Q: A glutamate juts from a helix beside two valines at this site on a YlxR domain-containing protein from Actinomycetes. What suits a nanobody here?

The target is: MTDLPSDGRSPRSHAGRRTCVGCRRRGERSALLRVVAVADEARPGTSRVVPDLRKRLPGRGAWLHPDADCLDKAVARRAFGRALRTADQLDLDEVVATVEALQGENSKDAEATVVAADRRKRVQR

The starting nanobody is: QLQLVESGGGLVQAGGSMRLSCAASRNLRIVTMGWHRQAPGKQRELVAKIIHSNPNYADSVKGRFTISRDNTKNTVYLQMNSLKVEDTAVYYCAARIWTEKLIYWGQGTQVTVSS

Predicted structure:
């Protein structure tokens, strides 16, 4: 039952592991962030890279460890466009925000304080 | 605590070119650097941003402006070509540091395009 050939595959192996587009190492689906490209209707030739937290969005996905190092590597390697099969300009704002949120459980409190202080300092010029 | 120092603004004739520079005061894990602009009587708008090597442009500047980043100097550049009178604005450098939601802004530099 669990005695498969050394290089054999089963439907369960696809459900469990994916390759991170940043570091290129395999990881469990549950530990990786899935993203998909969604065309931006307001900006032809631009796609938003949308986090798919529930892993339910249709279309081709790319997988990423939700940390700064893997995000940095994926951007440096232009991996999102290749993995998502698009030549569009990619808007990564949502992915960045999501990775930051997943790294910091209490970031809301720190975020609110820091954002308010920064806005006051810069705008009052 | 991060300071952004802009340079390069000034007066230019329509059709001309200008390059803006913005240097960050510290070598931190800066996620995003970019430029916004504000014309008189209008809201501040994004012009261009770069996440590492991934640029994004407002539609009004695509093909005319190029953003680039030198990570060794923590500096972002905006090359502005084929300038139009409508590009006249105060241009602000902006940066975001990893895991900080704080957006740091520069003082702004005036760009004036005369016909």
């Amino acid at each position: 039952m669990t005695d498969l050939p050394s290089d054999g595959r089963s439907p369960r192996s696809h459900a469990g592991r994916r390759t991170c587009v940043g570091c290129r190492r395999r990881g469990e689906r549950s530990a990786l962030l899935r993203v998909v490209a969604v065309a931006d209707e307001a900006r032809p030739g631009t796609s938003r890279v949308v986090p798919d937290l529930r892993k339910r969005l249709p279309g081709r996905g790319a997988w990423l460890h939700p940390d700064a190092d893997c995000l940095d590597k994926a951007v440096a390697r232009r991996a999102f466009g290749r993995a998502l099969r698009t030549a569009d300009q990619l808007d990564l704002d949502e992915v960045v925000a999501t990775v930051e949120a997943l790294q910091g459980e209490n970031s809301k409190d720190a975020e609110a304080t820091v954002v308010a202080a920064d806005r006051r300092k810069r705008v009052q010029r | 605590q991060l300071q952004l120092v802009e340079s390069g603004g000034g007066l230019v004739q329509a059709g001309g070119s200008m390059r803006l520079s913005c240097a960050a005061s510290r070598n931190l894990r800066i996620v995003t650097m970019g430029w916004h602009r504000q014309a008189p009587g209008k809201q501040r708008e994004l012009v261009a941003k770069i996440i590492h090597s991934n640029p994004n442009y407002a539609d009004s500047v695509k093909g005319r402006f190029t953003i680039s980043r030198d990570n060794t100097k923590n500096t972002v550049y905006l090359q502005m070509n084929s300038l139009k009178v409508e590009d006249t604005a105060v241009y602000y450098c902006a940066a975001r540091i990893w895991t900080e939601k704080l957006i740091y802004w520069g003082q702004g530099t005036q760009v004036t395009v005369s016909s």

A: The answers rest on computation: structures and binding effects are all predicted, with no assay behind them. Each chain is numbered sequentially, without an antibody numbering scheme.

Q: The first round puts T99G into the nanobody's CDR3 loop. What happens?

A: The starting design has no reliable pose, so T99's contacts are unknown. Predicted affinity rises sharply, making this the current lead. The G99 backbone hydrogen-bonds to target E100, a fit that threonine's branched side chain may hinder.

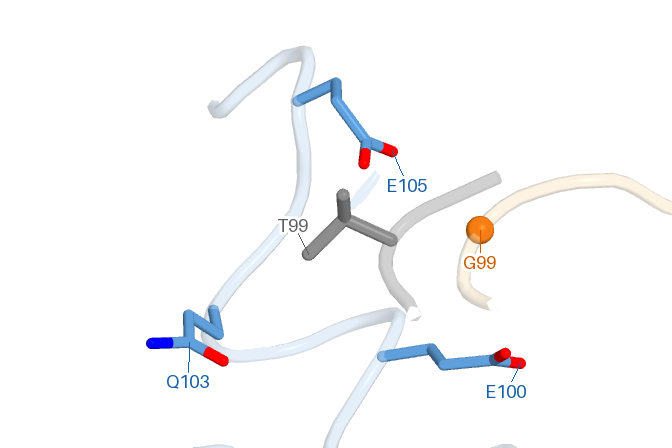
T99G near target E100, Q103 and E105, with the old side chain gray, the new residue orange and target residues blue. Here and below, any dashes link polar atoms that lie close in one sampled model; the text follows the consensus of the predictions, so the two can differ.

Q: With G99 kept, what about K49A/Y57H in CDR2?

A: K49 forms salt bridges with target D91 and D93, and the Y57 backbone hydrogen-bonds to target Q89. Predicted affinity falls steeply, and no dependable pose remains. Removing the positive charge beside two aspartates is a plausible cause, though either mutation could be responsible.

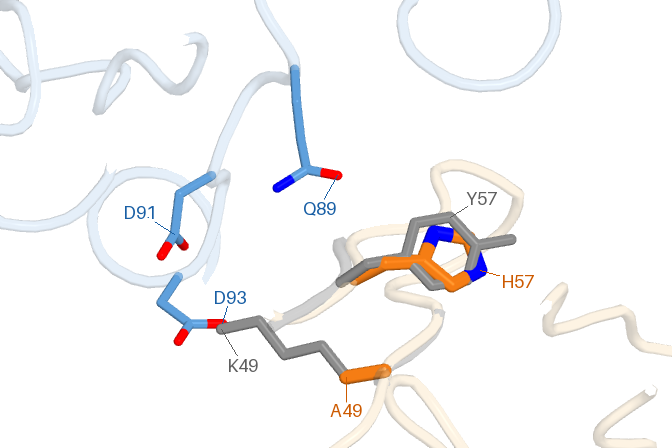
K49A/Y57H overlaid on the earlier pose, with target Q89, D91 and D93.

Q: And Y57T/W98Y?

A: Y57 has that backbone bond, while W98 in CDR3 nestles against target A68, L71, V96, V99 and E100. There is a large fall in predicted affinity, and the binder cannot be placed confidently. Tyrosine may cover this mostly nonpolar patch less well, but Y57T could also contribute.

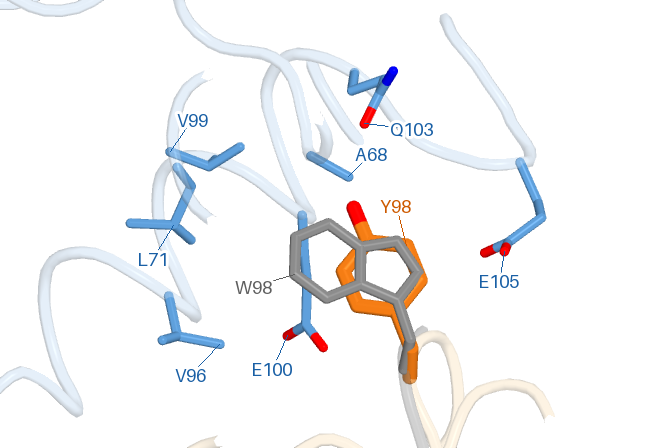
W98Y overlaid on the earlier pose, near target L71, V96 and V99.

Q: What does N54S/N56S do in CDR2?

A: Both asparagines hydrogen-bond to the backbone of target L90; N54 also touches target L92, and N56 target Q89. Predicted affinity falls a long way. The pose becomes uncertain, perhaps because serines are too short to reach that strand.

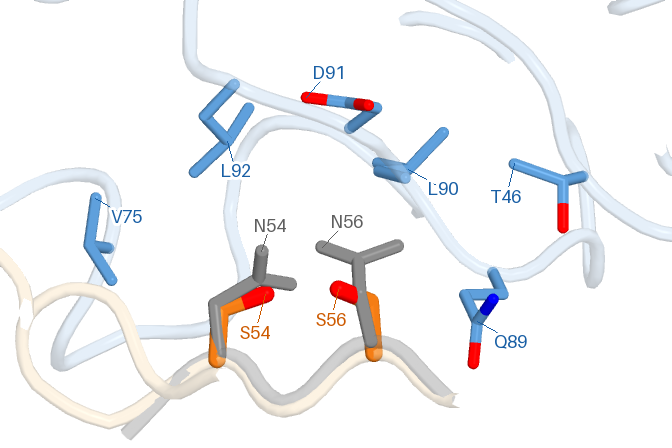
N54S/N56S overlaid on the earlier pose, beside target Q89, L90 and L92.

Q: And next door, S53D?

A: S53 hydrogen-bonds to the backbone of target V75. Predicted affinity falls sharply. D53 only grazes target V75, A76 and R78, suggesting that a charged carboxylate fits poorly where a small hydroxyl approaches the helix.

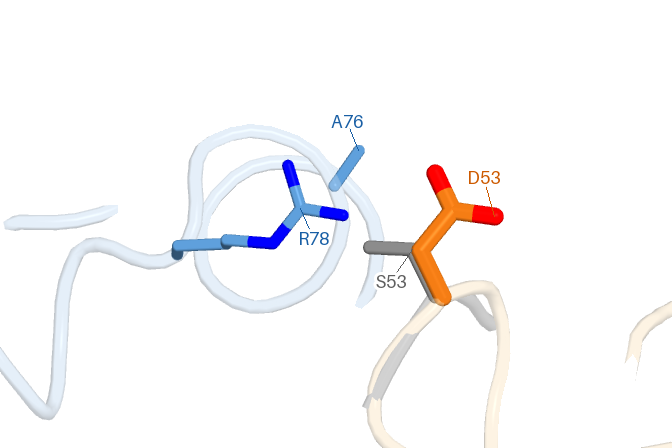
S53D near target A76 and R78, with the old binder overlaid on the new pose.

Q: How does H52F/I103P fare?

A: H52 in CDR2 rests against target D72 and V75; I103 in CDR3 has no lasting contact. Predicted affinity rises greatly, and both mutations join the current lead. F52 keeps histidine's partners and adds target L71, while P103 makes no stable contact. The S53 bond and binder I51's contact with target V96 disappear. Better nonpolar packing may explain the gain, but proline could also help by shaping its loop.

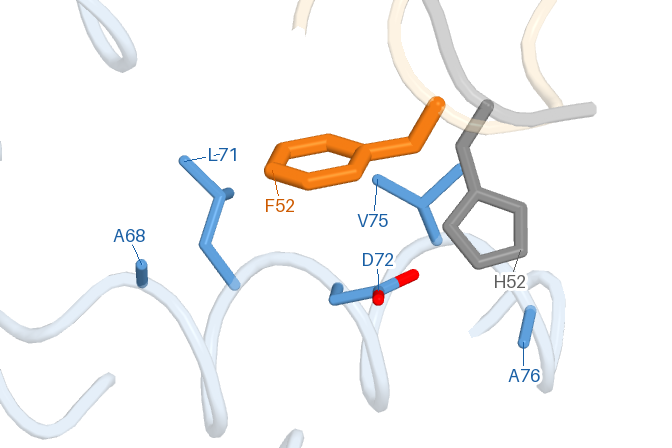
H52F beside target L71, D72 and V75.

Q: On that background, what comes of R29E/R96Y?

A: R29 in CDR1 just brushes target A68, and R96 in CDR3 forms a salt bridge with target E100. Predicted affinity falls heavily, leaving no trustworthy pose. Losing that charge pair seems likely to matter, although both mutations make the binder less positive against an acidic site.

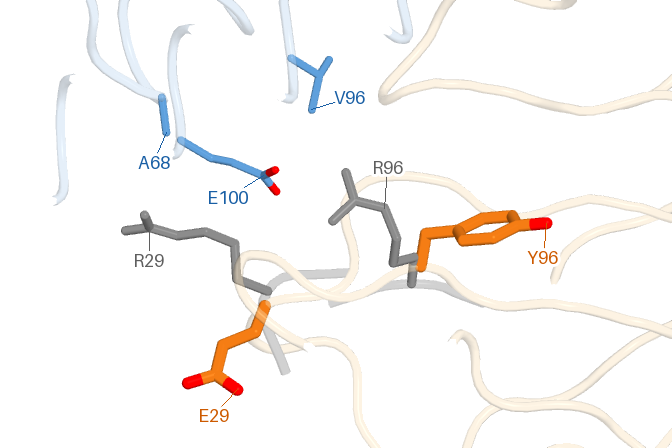
R29E/R96Y overlaid on the earlier pose, with target A68, V96 and E100.

Q: What about V31I/G99P?

A: V31 in CDR1 touches target V96, and G99 has its backbone bond to target E100. Predicted affinity falls far below the current lead's. I31 keeps its contact, but P99 loses the bond. Binder W98 leaves target L71 and V96, and its hydrogen bond to target Q103 becomes simple packing. Proline, rigid and lacking a backbone NH, is the likelier culprit, though it is not tested alone.

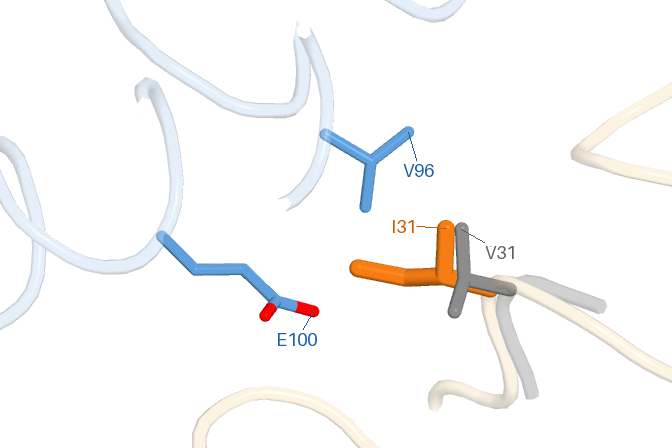
V31I with target V96 and E100.

Q: And G99R?

A: Glycine again offers only its backbone to target E100. Predicted affinity is essentially unchanged, so the current lead keeps G99. R99 preserves the bond, lies against E100 and hydrogen-bonds to the backbone of target Q103, while W98 loses its own Q103 bond. Gains and losses may cancel.

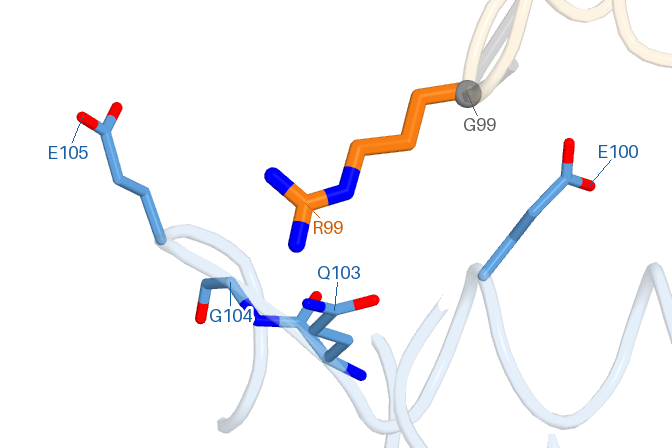
G99R near target E100, Q103, G104 and E105.

Q: What follows from F52Y/W98F?

A: F52 meets target L71, D72 and V75, while W98 spans the nonpolar patch and bonds to target Q103. Predicted affinity falls steeply, and the pose shifts. Y52 hydrogen-bonds to target D72, which also pairs with binder R29, but F98 retains only target A68, V99 and E100. CDR2 also loses contacts with target D91 and L92. The new polar contacts apparently cannot replace the lost packing, and blame cannot be assigned to one mutation.

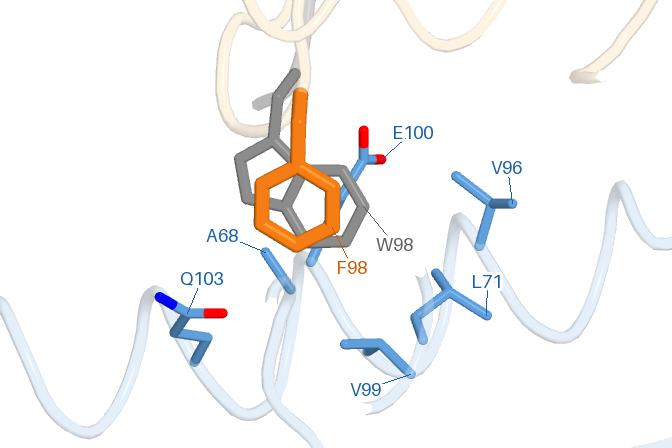
W98F among target A68, L71, V96, V99, E100 and Q103.

Q: And F52E/Y57L?

A: F52 lies on the helix carrying target D72, and Y57 bonds through its backbone to target Q89. The fall in predicted affinity is large, with no reliable pose. Glutamate probably sacrifices packing and repels D72; Y57L may add to the cost.

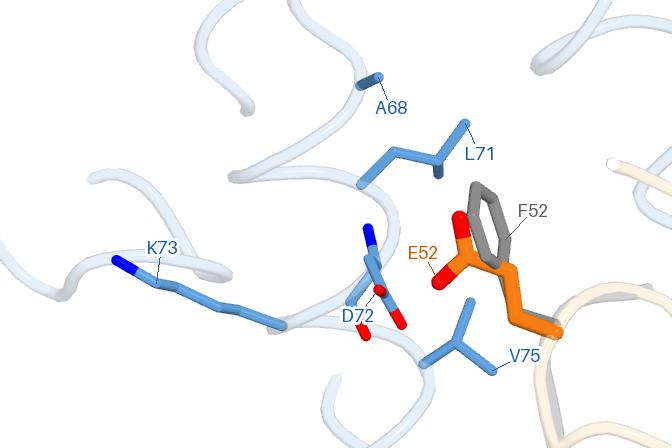
F52E overlaid on the earlier pose, beside target L71, D72 and V75.

Q: How does the round with N56D/I97F go?

A: N56 contacts target Q89 and L90, whereas I97 in CDR3 hardly reaches target E100. Predicted affinity falls sharply. D56 gains a salt bridge to target R43 and a hydrogen bond to Q89, but sits near negatively charged target D91. F97 stays peripheral, K49 loses D91, and W98 loses target V96. Charge repulsion may contribute, as may the bulkier F97.

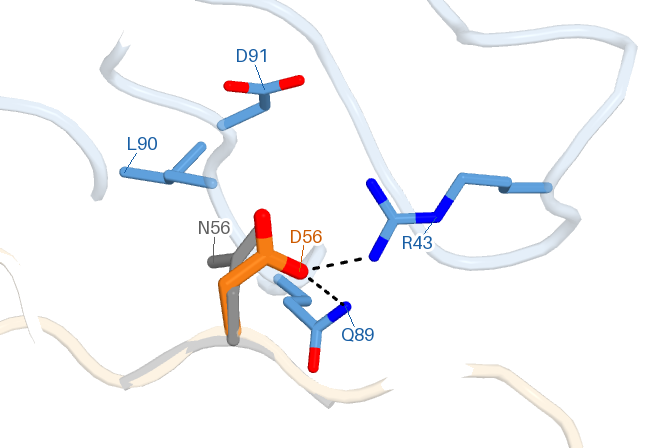
N56D with target R43, Q89, L90 and D91.

Q: What about N56Q?

A: N56 leans on target Q89 and bonds to the L90 backbone. Predicted affinity holds about level, and N56 stays. Q56 lies against target Q89 and D91 without the L90 bond; K49 loses D91, and I51 loses target D93. Those contacts seem replaceable when a neutral amide supplies other packing.

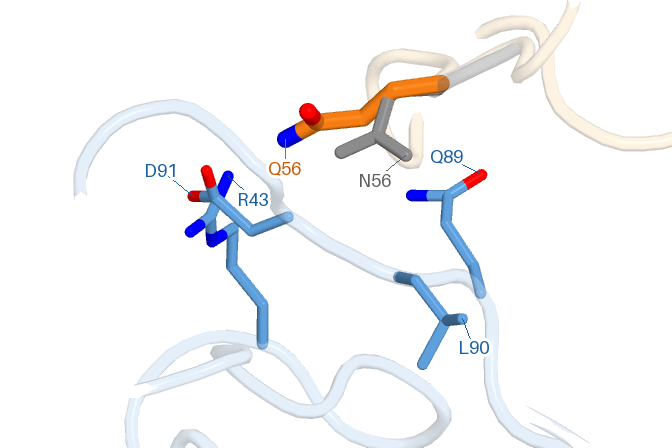
N56Q with target R43, Q89, L90 and D91.

Q: And Y57W/I97L?

A: Y57 bonds to target Q89 through its backbone, and I97 skims target E100. Predicted affinity falls. Both new residues keep those contacts, but W98 loses target V96. The effect may be indirect, since contacts at the mutated positions do not explain it.

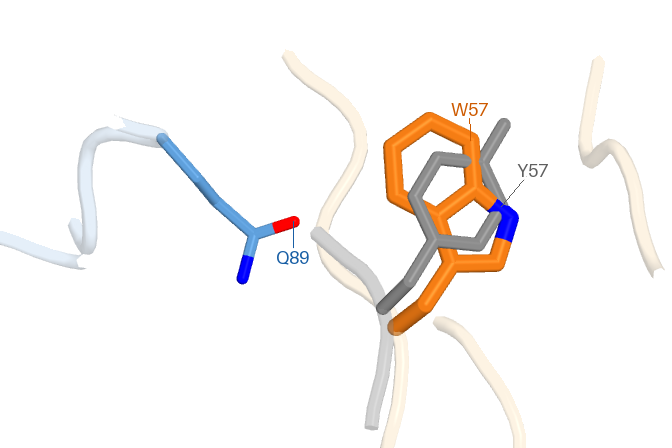
Y57W beside target Q89.

Q: What does W98M do alone?

A: W98 covers target A68, L71, V96, V99 and E100 and hydrogen-bonds to Q103. With methionine, predicted affinity falls. M98 reaches only A68, V99 and E100, suggesting that tryptophan's broad ring spans the two helices better.

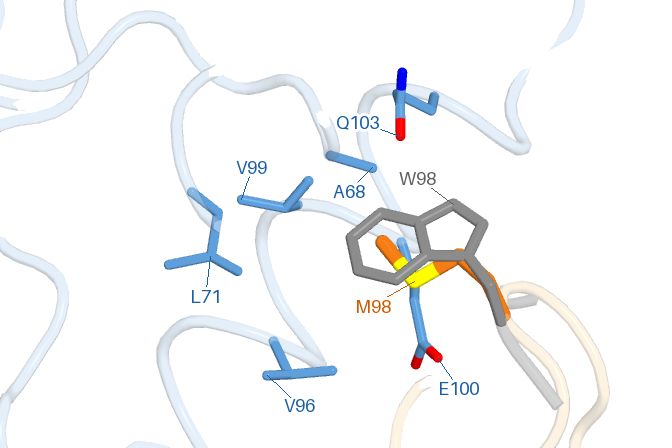
W98M among target A68, L71, V96, V99, E100 and Q103.

Q: And G99Y?

A: Compared with glycine and its backbone bond to target E100, predicted affinity falls. Y99 keeps that bond, rests on E100 and hydrogen-bonds to target Q103, while W98 loses its Q103 bond. G99R loses the same bond without penalty, so the contacts leave this difference unexplained.

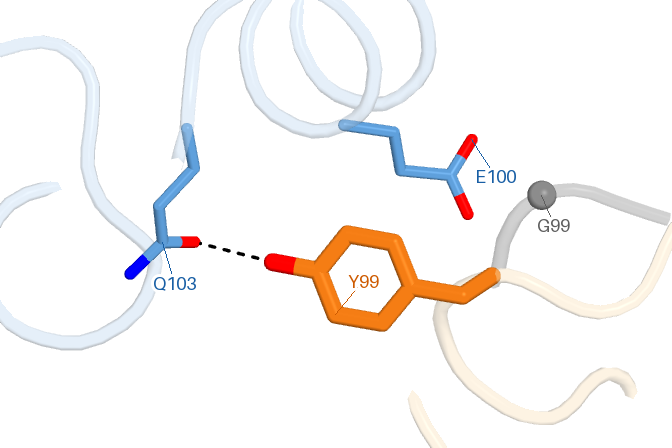
G99Y with target E100 and Q103.

Q: Which design ranks best overall?

A: The one carrying H52F/T99G/I103P, with predicted affinity far above the starting design's.

Its sequence is: QLQLVESGGGLVQAGGSMRLSCAASRNLRIVTMGWHRQAPGKQRELVAKIIFSNPNYADSVKGRFTISRDNTKNTVYLQMNSLKVEDTAVYYCAARIWGEKLPYWGQGTQVTVSS

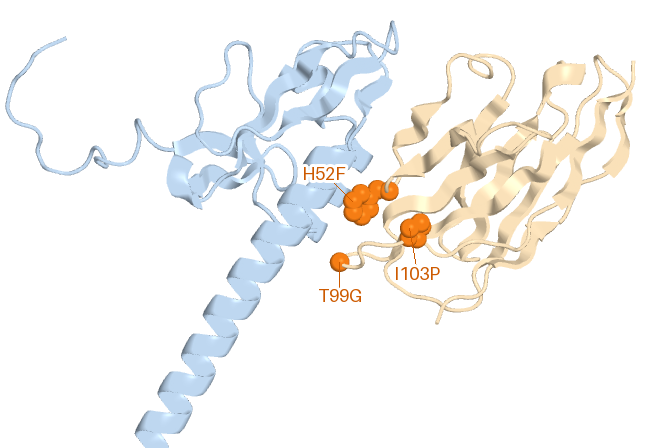
The whole final complex, with the target pale blue, the binder pale orange and side chains that differ from the start as orange spheres.

Q: So what does this target want from a binder?

A: The predictions favor aromatic packing on its helices: binder F52 against target L71, D72 and V75, and W98 across the patch around target L71, V96 and V99, with binder V31 also touching V96. They favor positive charges facing its acids, K49 at target D91 and D93 and R96 at target E100.

Along target Q89 to D93, the preferred design uses nonpolar I51, the Y57 backbone and neutral amides at 54 and 56, with glutamine tolerated at 56. Binder position 99 does best with glycine or arginine, its backbone bonded to target E100.

The predictions argue against aspartate at binder position 53, methionine at 98, and threonine or tyrosine at 99. With less certainty, because these come in pairs, they also disfavor smaller rings at 98, proline at 99, replacing Y57, shortening the asparagines, removing K49 or R96, and placing acids beside target D72 or D91.